# Reshaping a minibinder for acetolactate synthase 2 regulatory subunit

The target is the acetolactate synthase 2 regulatory subunit from Gammaproteobacteria.

Target sequence: MQQYQLVITANRRPETLERLLRVVRHRGFEVISLHSETQEKTLHLQLKVQSEREVELLINQLVKLPDVLDLH

Starting binder: GKIEFRFSGVPKIVLKYFEEIFGKNPEVKLKVEGNDVILEIESAEVFEKYESKILVLLALAFEIEEKEKKLLQ

Predicted complex (target, then binder):
């Protein structure tokens, strides 16, 4: 079981967080914490997850979301 | 394990909404630290139970703030 922290910049839309978290859960990752800073047009997110799976599996799916602008 | 959600820069009405929902809830602890609104969620099961409501309330708060800004300008 390993923990990962992802830093994400995304468009601020009503469905952004829901869609992000749905992908996380669908890929078998457990959310440990979410820090969300709201800016005028964007959300700045620090997301901690854990899983026995490789985090690249999650990253590859998150970057495909149209509202995700940056992820590292 | 416990889950932490921390929201910075959210509209003030978010705290009011969260107090109405979580103020007496033993499974979700509401805290304020400076300008941050924090939800400590007791487990993944509790998070799953409240996830949609948390997200809907945030979306509503942002919409209300945007409308209020337009009225003041």
């Amino acid at each position: 079981m390993q923990q990962y922290q992802l830093v994400i910049t995304a468009n601020r839309r009503p469905e952004t967080l829901e869609r992000l978290l749905r992908v996380v859960r669908h890929r078998g990752f457990e959310v440990i914490s979410l820090h969300s800073e709201t800016q005028e047009k964007t959300l700045h997110l620090q997301l901690k997850v854990q899983s026995e799976r490789e985090v690249e599996l999650l990253i590859n799916q998150l970057v495909k979301l149209p509202d995700v602008l940056d992820l590292h | 394990g416990k889950i932490e959600f921390r929201f910075s820069g959210v509209p003030k009405i978010v705290l009011k909404y969260f107090e109405e929902i979580f103020g007496k809830n033993p499974e979700v602890k509401l805290k304020v630290e400076g300008n941050d609104v924090i939800l400590e969620i007791e487990s993944a099961e509790v998070f799953e139970k409240y996830e949609s409501k948390i997200l809907v309330l945030l979306a509503l708060a942002f919409e209300i703030e945007e409308k209020e800004k337009k009225l003041l300008q």

Nothing here is measured in a lab: the structures are predictions, and every effect is judged from the modelled interface.

## The binder's second helix

What happens with L55A, which shortens a binder leucine resting against the target's L17 and E18? The modelled interface deteriorates sharply, and the binder can no longer be placed with confidence. In this starting sequence, at least, the leucine's bulk seems to help seat the helix.

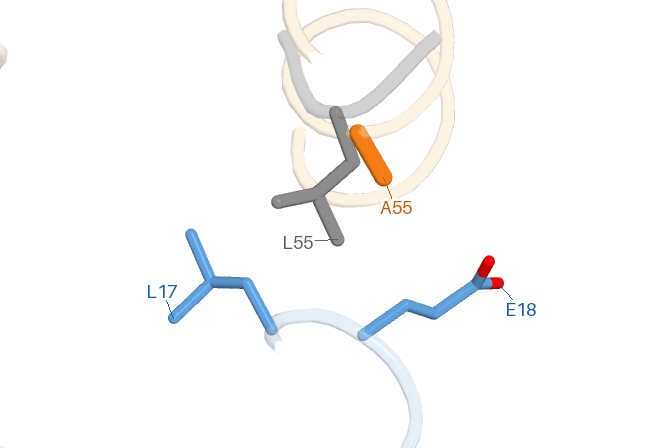
L55A beside the target's L17 and E18, with the old side chain gray, the new one orange and target residues blue. Here and below, any dashes link polar atoms that lie close in one sampled model; the discussion ignores those that don't recur across predictions.

What about E66V, replacing a glutamate that forms a salt bridge with the target's R12? The predicted loss is large. Valine finds no lasting partner, and the binder's S8 and F62 both lose contacts with target T38. The charge pair probably anchors this end of the helix.

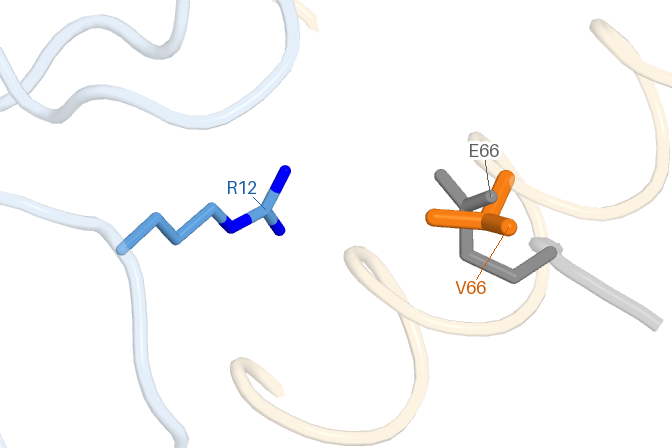
E66V near the target's R12.

## The paired strands and the adjoining loop

How do E4G, G9A and L55V fare together? Binder E4 pairs its backbone with the target's I32 and L34 and hydrogen-bonds to H35, G9 grazes target T38, and L55 lies against L17 and E18. The predicted effect is strongly negative, leaving no reliable pose. Glycine may loosen the strand and valine may suit the helix poorly, but the effects cannot be separated.

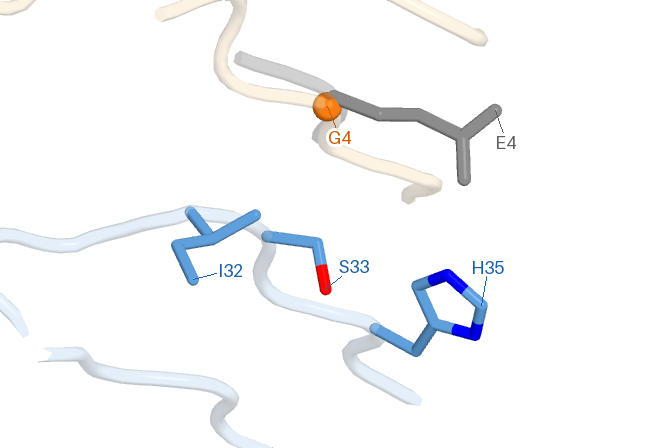
E4G, overlaid on the earlier pose, with the target's I32, S33 and H35.

And S8D with V10A? Binder S8 makes backbone hydrogen bonds with the target's S36 and T38 and leans on E37, while V10 only brushes T38. This pair is expected to hurt badly, and the binder's position becomes uncertain. Aspartate might be repelled by E37, or the smaller residue at 10 might unsettle the binder's loop.

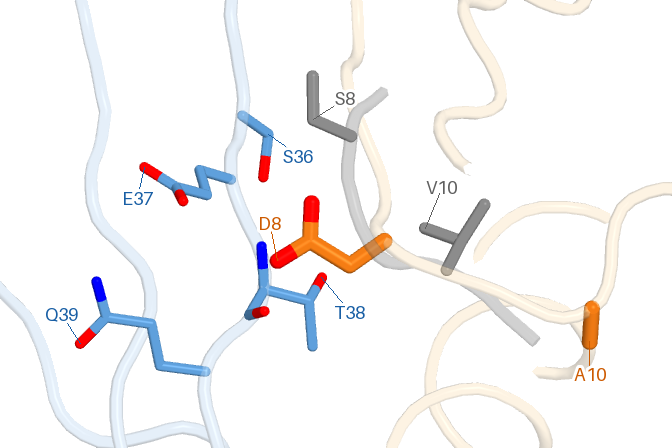
S8D and V10A, overlaid on the earlier pose, beside target residues S36 through Q39.

## Along the target's helix

What comes of F47L, at a binder position that hardly reaches the target's L21? The modelled interface improves, making this the best design so far. L47 has no consistent target contact. Binder F62 picks up target P14, while it and S8 lose contacts with T38. These shifts don't explain the gain, though the helix may have settled differently.

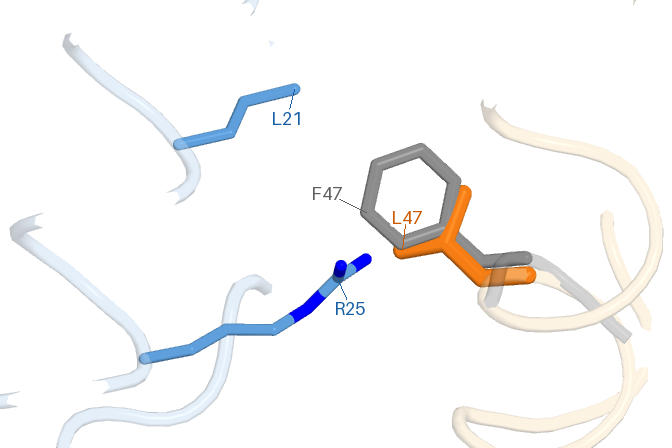
F47L near the target's L21 and R25.

With L47 in place, how does L55A do alongside K2P? Binder L55 still lies against the target's L17 and E18, and K2 skims target I32. The pair is predicted to be beneficial, and both mutations are carried forward.

P2 and A55 touch the target only lightly. Along the binder's strand, however, I3 gains contact with target V31, F7 with L34, and S8 hydrogen-bonds to H35 as E4 stops doing so. Since L55A alone is so costly in the starting design, its effect evidently depends on context. L47, P2 or both may allow a fit that no longer needs the leucine.

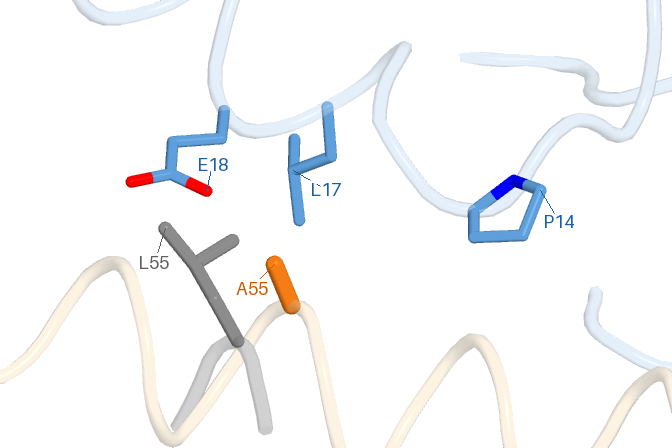
L55A with the target's P14, L17 and E18.

## Around the target's R12 loop

What do L58F, F62I and E65L do as a set? Binder L58 touches target L17. F62 sits against the target's R12 and L43, with a hydrogen bond to R12 involving backbone, and E65 contacts target Q39 and hydrogen-bonds to its backbone. The result is a predicted gain, and all three join the best design so far.

F58 now spans the target's L17 and L43, I62 lies along R12, R13 and P14, and L65 meets R12 and T38. Farther along the helix, binder A44, E51 and A55 gain contacts with target E30, L21 and E18, respectively, although some contacts around the binder's strand are lost. Better distributed nonpolar packing is a plausible cause, but no single mutation can take the credit.

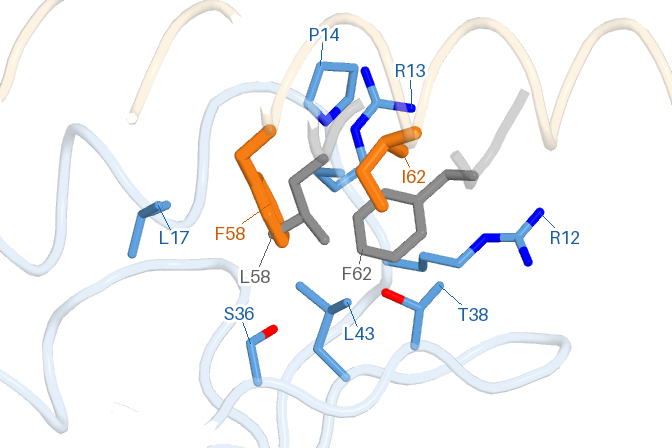
F62I and L58F among target residues including R12, P14, L17 and L43.

## In and around the strand pairing

Do D36H and K70A matter, when neither binder residue has a regular target partner? They are predicted to be neutral and are not kept. The replacements also stay clear of the target, which probably explains the result, despite some reshuffled hydrogen bonds along the binder's first strand.

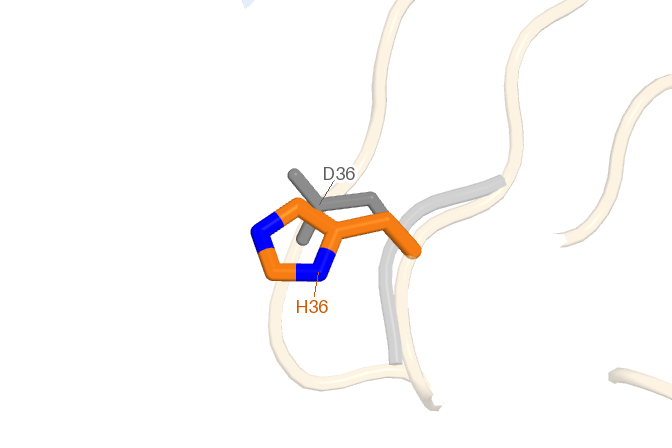
D36H, with no target residue close enough to draw.

How about R6H and E63R? Binder R6 pairs its backbone with the target's L34 and S36 and rests on H35, while E63 touches target P14. The modelled interface is essentially unchanged, so the best design so far stands. Both replacements retain those contacts, suggesting that neither original charge is essential.

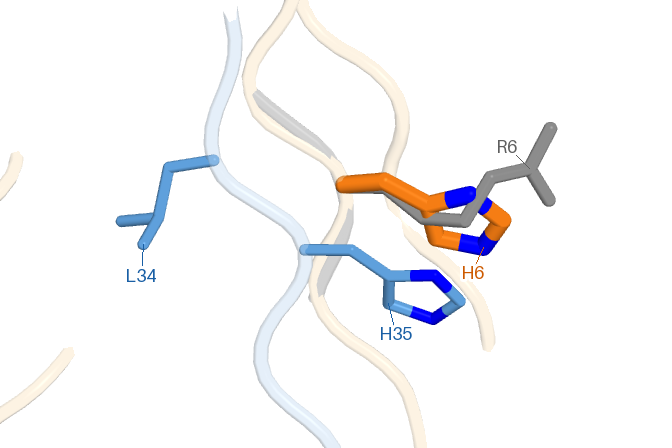
R6H beside the target's L34 and H35.

What if R6I comes with E48R and I62F? Besides R6 in the strand pairing, this step alters binder E48, salt-bridged to target R25, and I62, which lines the target's R12, R13 and P14. A large loss is predicted.

I6 keeps the pairing, and F62 adds contacts with the target's T38 and L43, but binder E63 loses P14. R48 still touches R25, now positive charge against positive. Repulsion there, or crowding of F62 beside F58, could be responsible. More contacts need not mean a better fit.

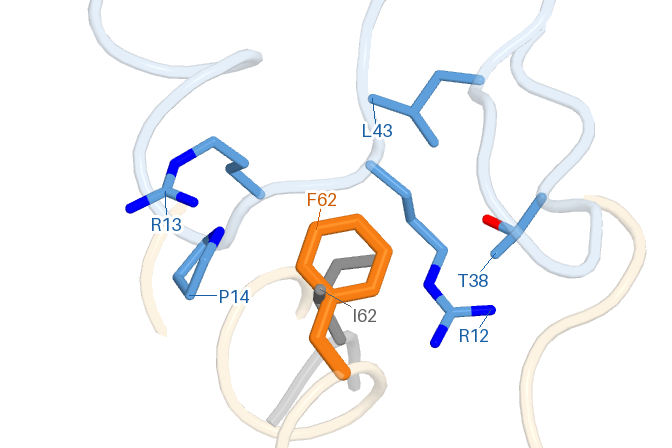
I62F with the target's R12, R13, P14, T38 and L43.

## The helix's far end and the strand beside it

What does E66D do, shortening the binder's acidic partner for target R12 by one carbon? It makes little predicted difference and is not adopted. Aspartate keeps the salt bridge. Set beside E66V, this suggests that charge matters more here than exact reach.

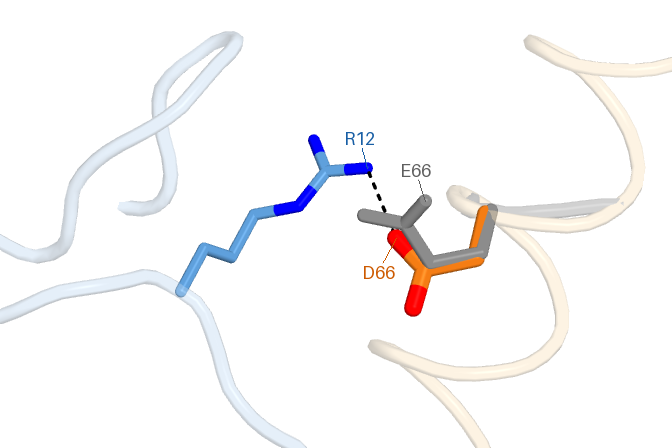
E66D and the target's R12.

How does the binder's strand respond to I3P, E4D and R6Y? I3 rests on target V31, E4 pairs with the target's I32 and L34, and R6 with L34 and S36. The modelled interface deteriorates markedly.

Y6 preserves its contacts, but D4 loses the pairing with I32. P3 trades V31 for a hydrogen bond with H35 involving backbone, and binder F5 comes off target L21. Proline and aspartate are both poor strand formers, so a distorted strand is a reasonable guess.

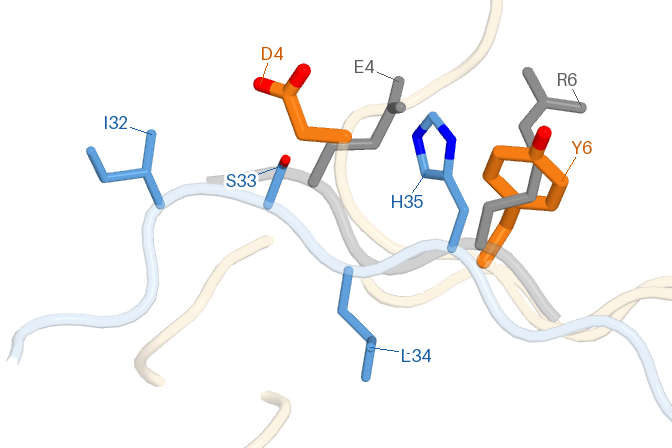
R6Y and E4D along target residues I32 through H35.

What follows from L65I, where the binder's leucine touches the target's R12 and T38? The predicted effect is negligible, and leucine stays. Isoleucine keeps T38 but lets go of R12, so that particular contact appears dispensable.

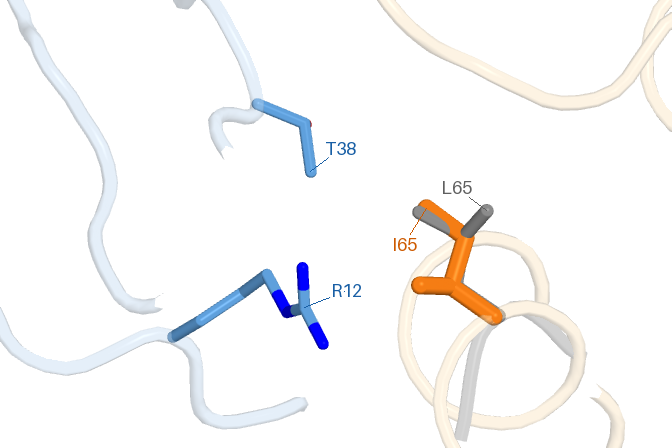
L65I near the target's R12 and T38.

What about F5K, I62M and K69M together? Binder F5 nestles among the target's L21, V31 and L34, I62 follows target R12 through P14, and K69 lightly touches target R12, E40 and K41. The set is predicted to be highly deleterious, with no dependable binding pose. Pushing a charged lysine into a hydrophobic patch is the likeliest cause, though the methionines may contribute.

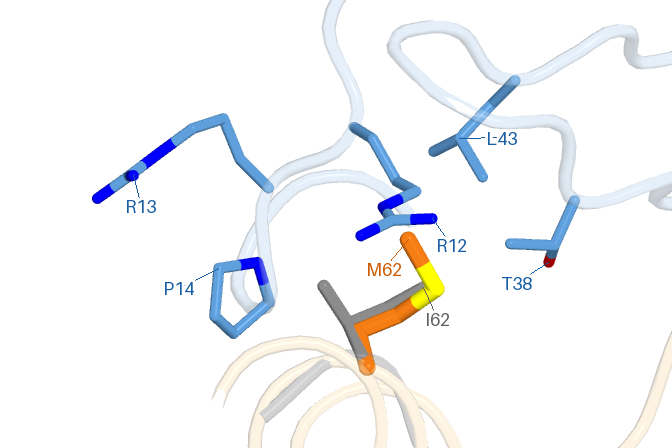
I62M, overlaid on the earlier pose, with the target's R12, R13, P14, T38 and L43.

## The target's L21 and R25

Where do S8R and E51M lead? Binder S8 pairs with the target's S36 and T38, hydrogen-bonds to H35 and touches E37. Binder E51 lies against target L21 and forms a salt bridge with R25. The pair is predicted to be neutral and is left behind.

R8 retains the contacts with S36 and E37, and M51 retains L21. The salt bridge from 51 seems expendable here, perhaps because binder E48 also pairs with R25.

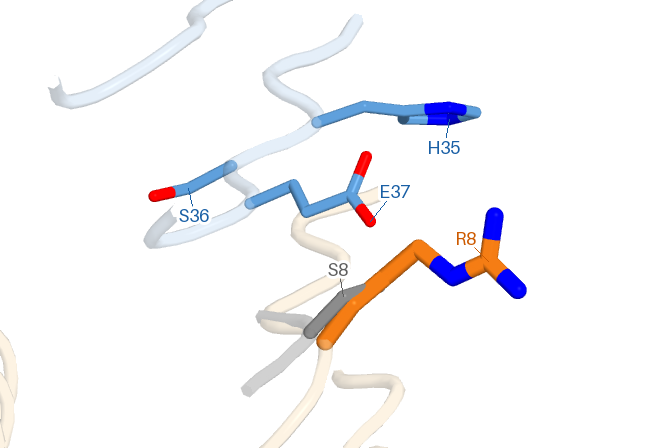
S8R beside the target's H35, S36 and E37.

How do I3L, E51S and A59K play out? Binder I3 contacts target V31, E51 contacts L21 and R25, and A59 sits against target P14. They are expected to hurt, though less than the earlier losses.

K59 keeps P14 and gains a salt bridge with target E18. However, L3 shifts to target I32, S51 loses steady contact, and binder F5 leaves L21. Thinner packing around L21 may outweigh the new charge pair.

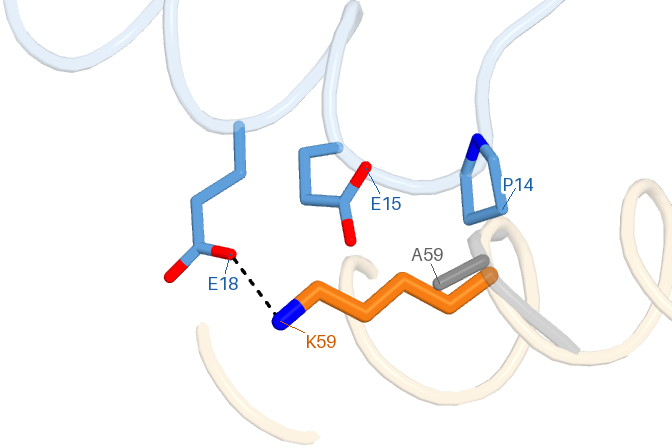
A59K with the target's P14, E15 and E18.

What happens under E48Q, E51H and K69E? Binder E48 and E51 both form salt bridges with target R25, E51 also touches L21, and K69 brushes the target's R12, E40 and K41. The modelled interface holds about level, and the mutations are not kept.

Q48 and H51 merely graze R25, while E69 takes over the R12 salt bridge from binder E66. The bridges to R25 therefore look optional in this setting, and R12 seems able to accept a different acidic partner.

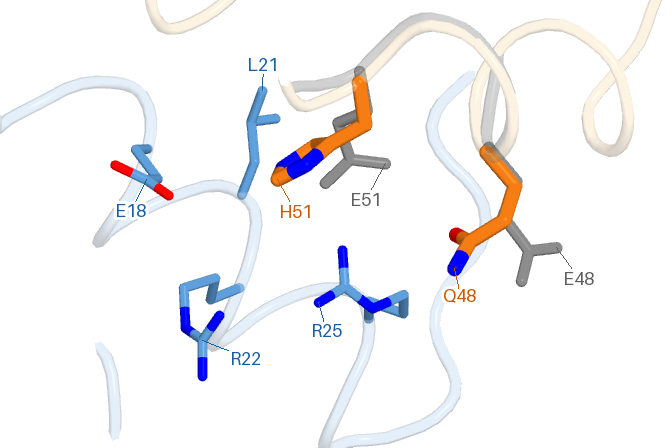
E51H and E48Q near the target's E18, L21, R22 and R25.

And R6T, E48W and I62L? Binder R6 pairs with the target's strand, E48 with target R25, and I62 lies along target R12 through P14. There is no clear predicted gain or loss, so the best design so far is unchanged.

T6 maintains the backbone pairing, W48 covers the target's L21 and R25, and L62 turns toward T38 and L43. Binder E51 loses its salt bridge and sits near the like-charged target E18. New packing may offset the poorer charge arrangement.

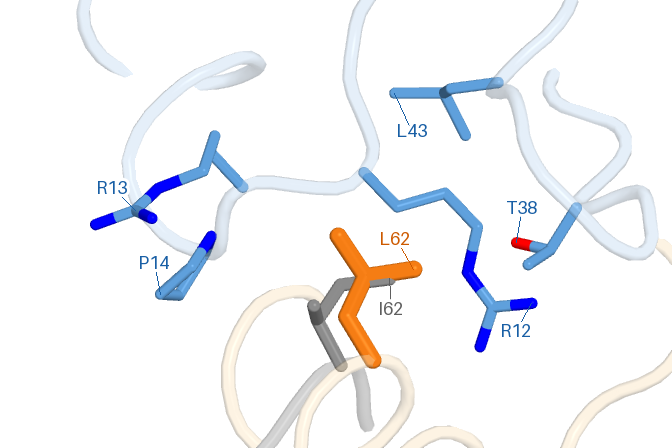
I62L among the target's R12, R13, P14, T38 and L43.

## What this target wants from a binder

The best design overall carries K2P, F47L, L55A, L58F, F62I and E65L. Its interface is confidently modelled and predicted to be far better than the starting one.

Final binder: GPIEFRFSGVPKIVLKYFEEIFGKNPEVKLKVEGNDVILEIESAEVLEKYESKIAVLFALAIEILEKEKKLLQ

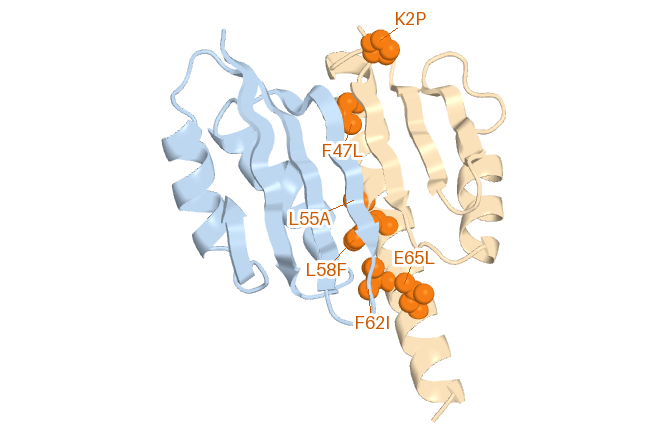
The final complex, with the target pale blue, the binder pale orange and side chains that differ from the start as orange spheres.

The predictions favor an intact binder strand, with positions 4, 6 and 8 pairing their backbones with the target's I32, L34, S36 and T38. Positions 6 and 8 tolerate some side-chain variety. Nonpolar I3 covers target V31, F5 fills the patch of L21, V31 and L34, and F7 meets L17 and S36.

On the binder's helix, they favor F58 against the target's L17 and L43, isoleucine or leucine at 62, and either of those at 65 near T38. Leucine is preferred to phenylalanine at 47, while alanine at 55 succeeds only alongside other changes. Target R12 appears to want an acidic partner, supplied by glutamate or aspartate at 66, or by glutamate at 69. The salt bridges to R25 are more negotiable.

The clearest thing to avoid is leaving R12 without that partner. Other warnings come from combined mutations and are less certain: proline or glycine within the pairing strand, lysine at 5, aspartate at 8, arginine facing R25, serine at 51, and a return to phenylalanine at 62 beside F58.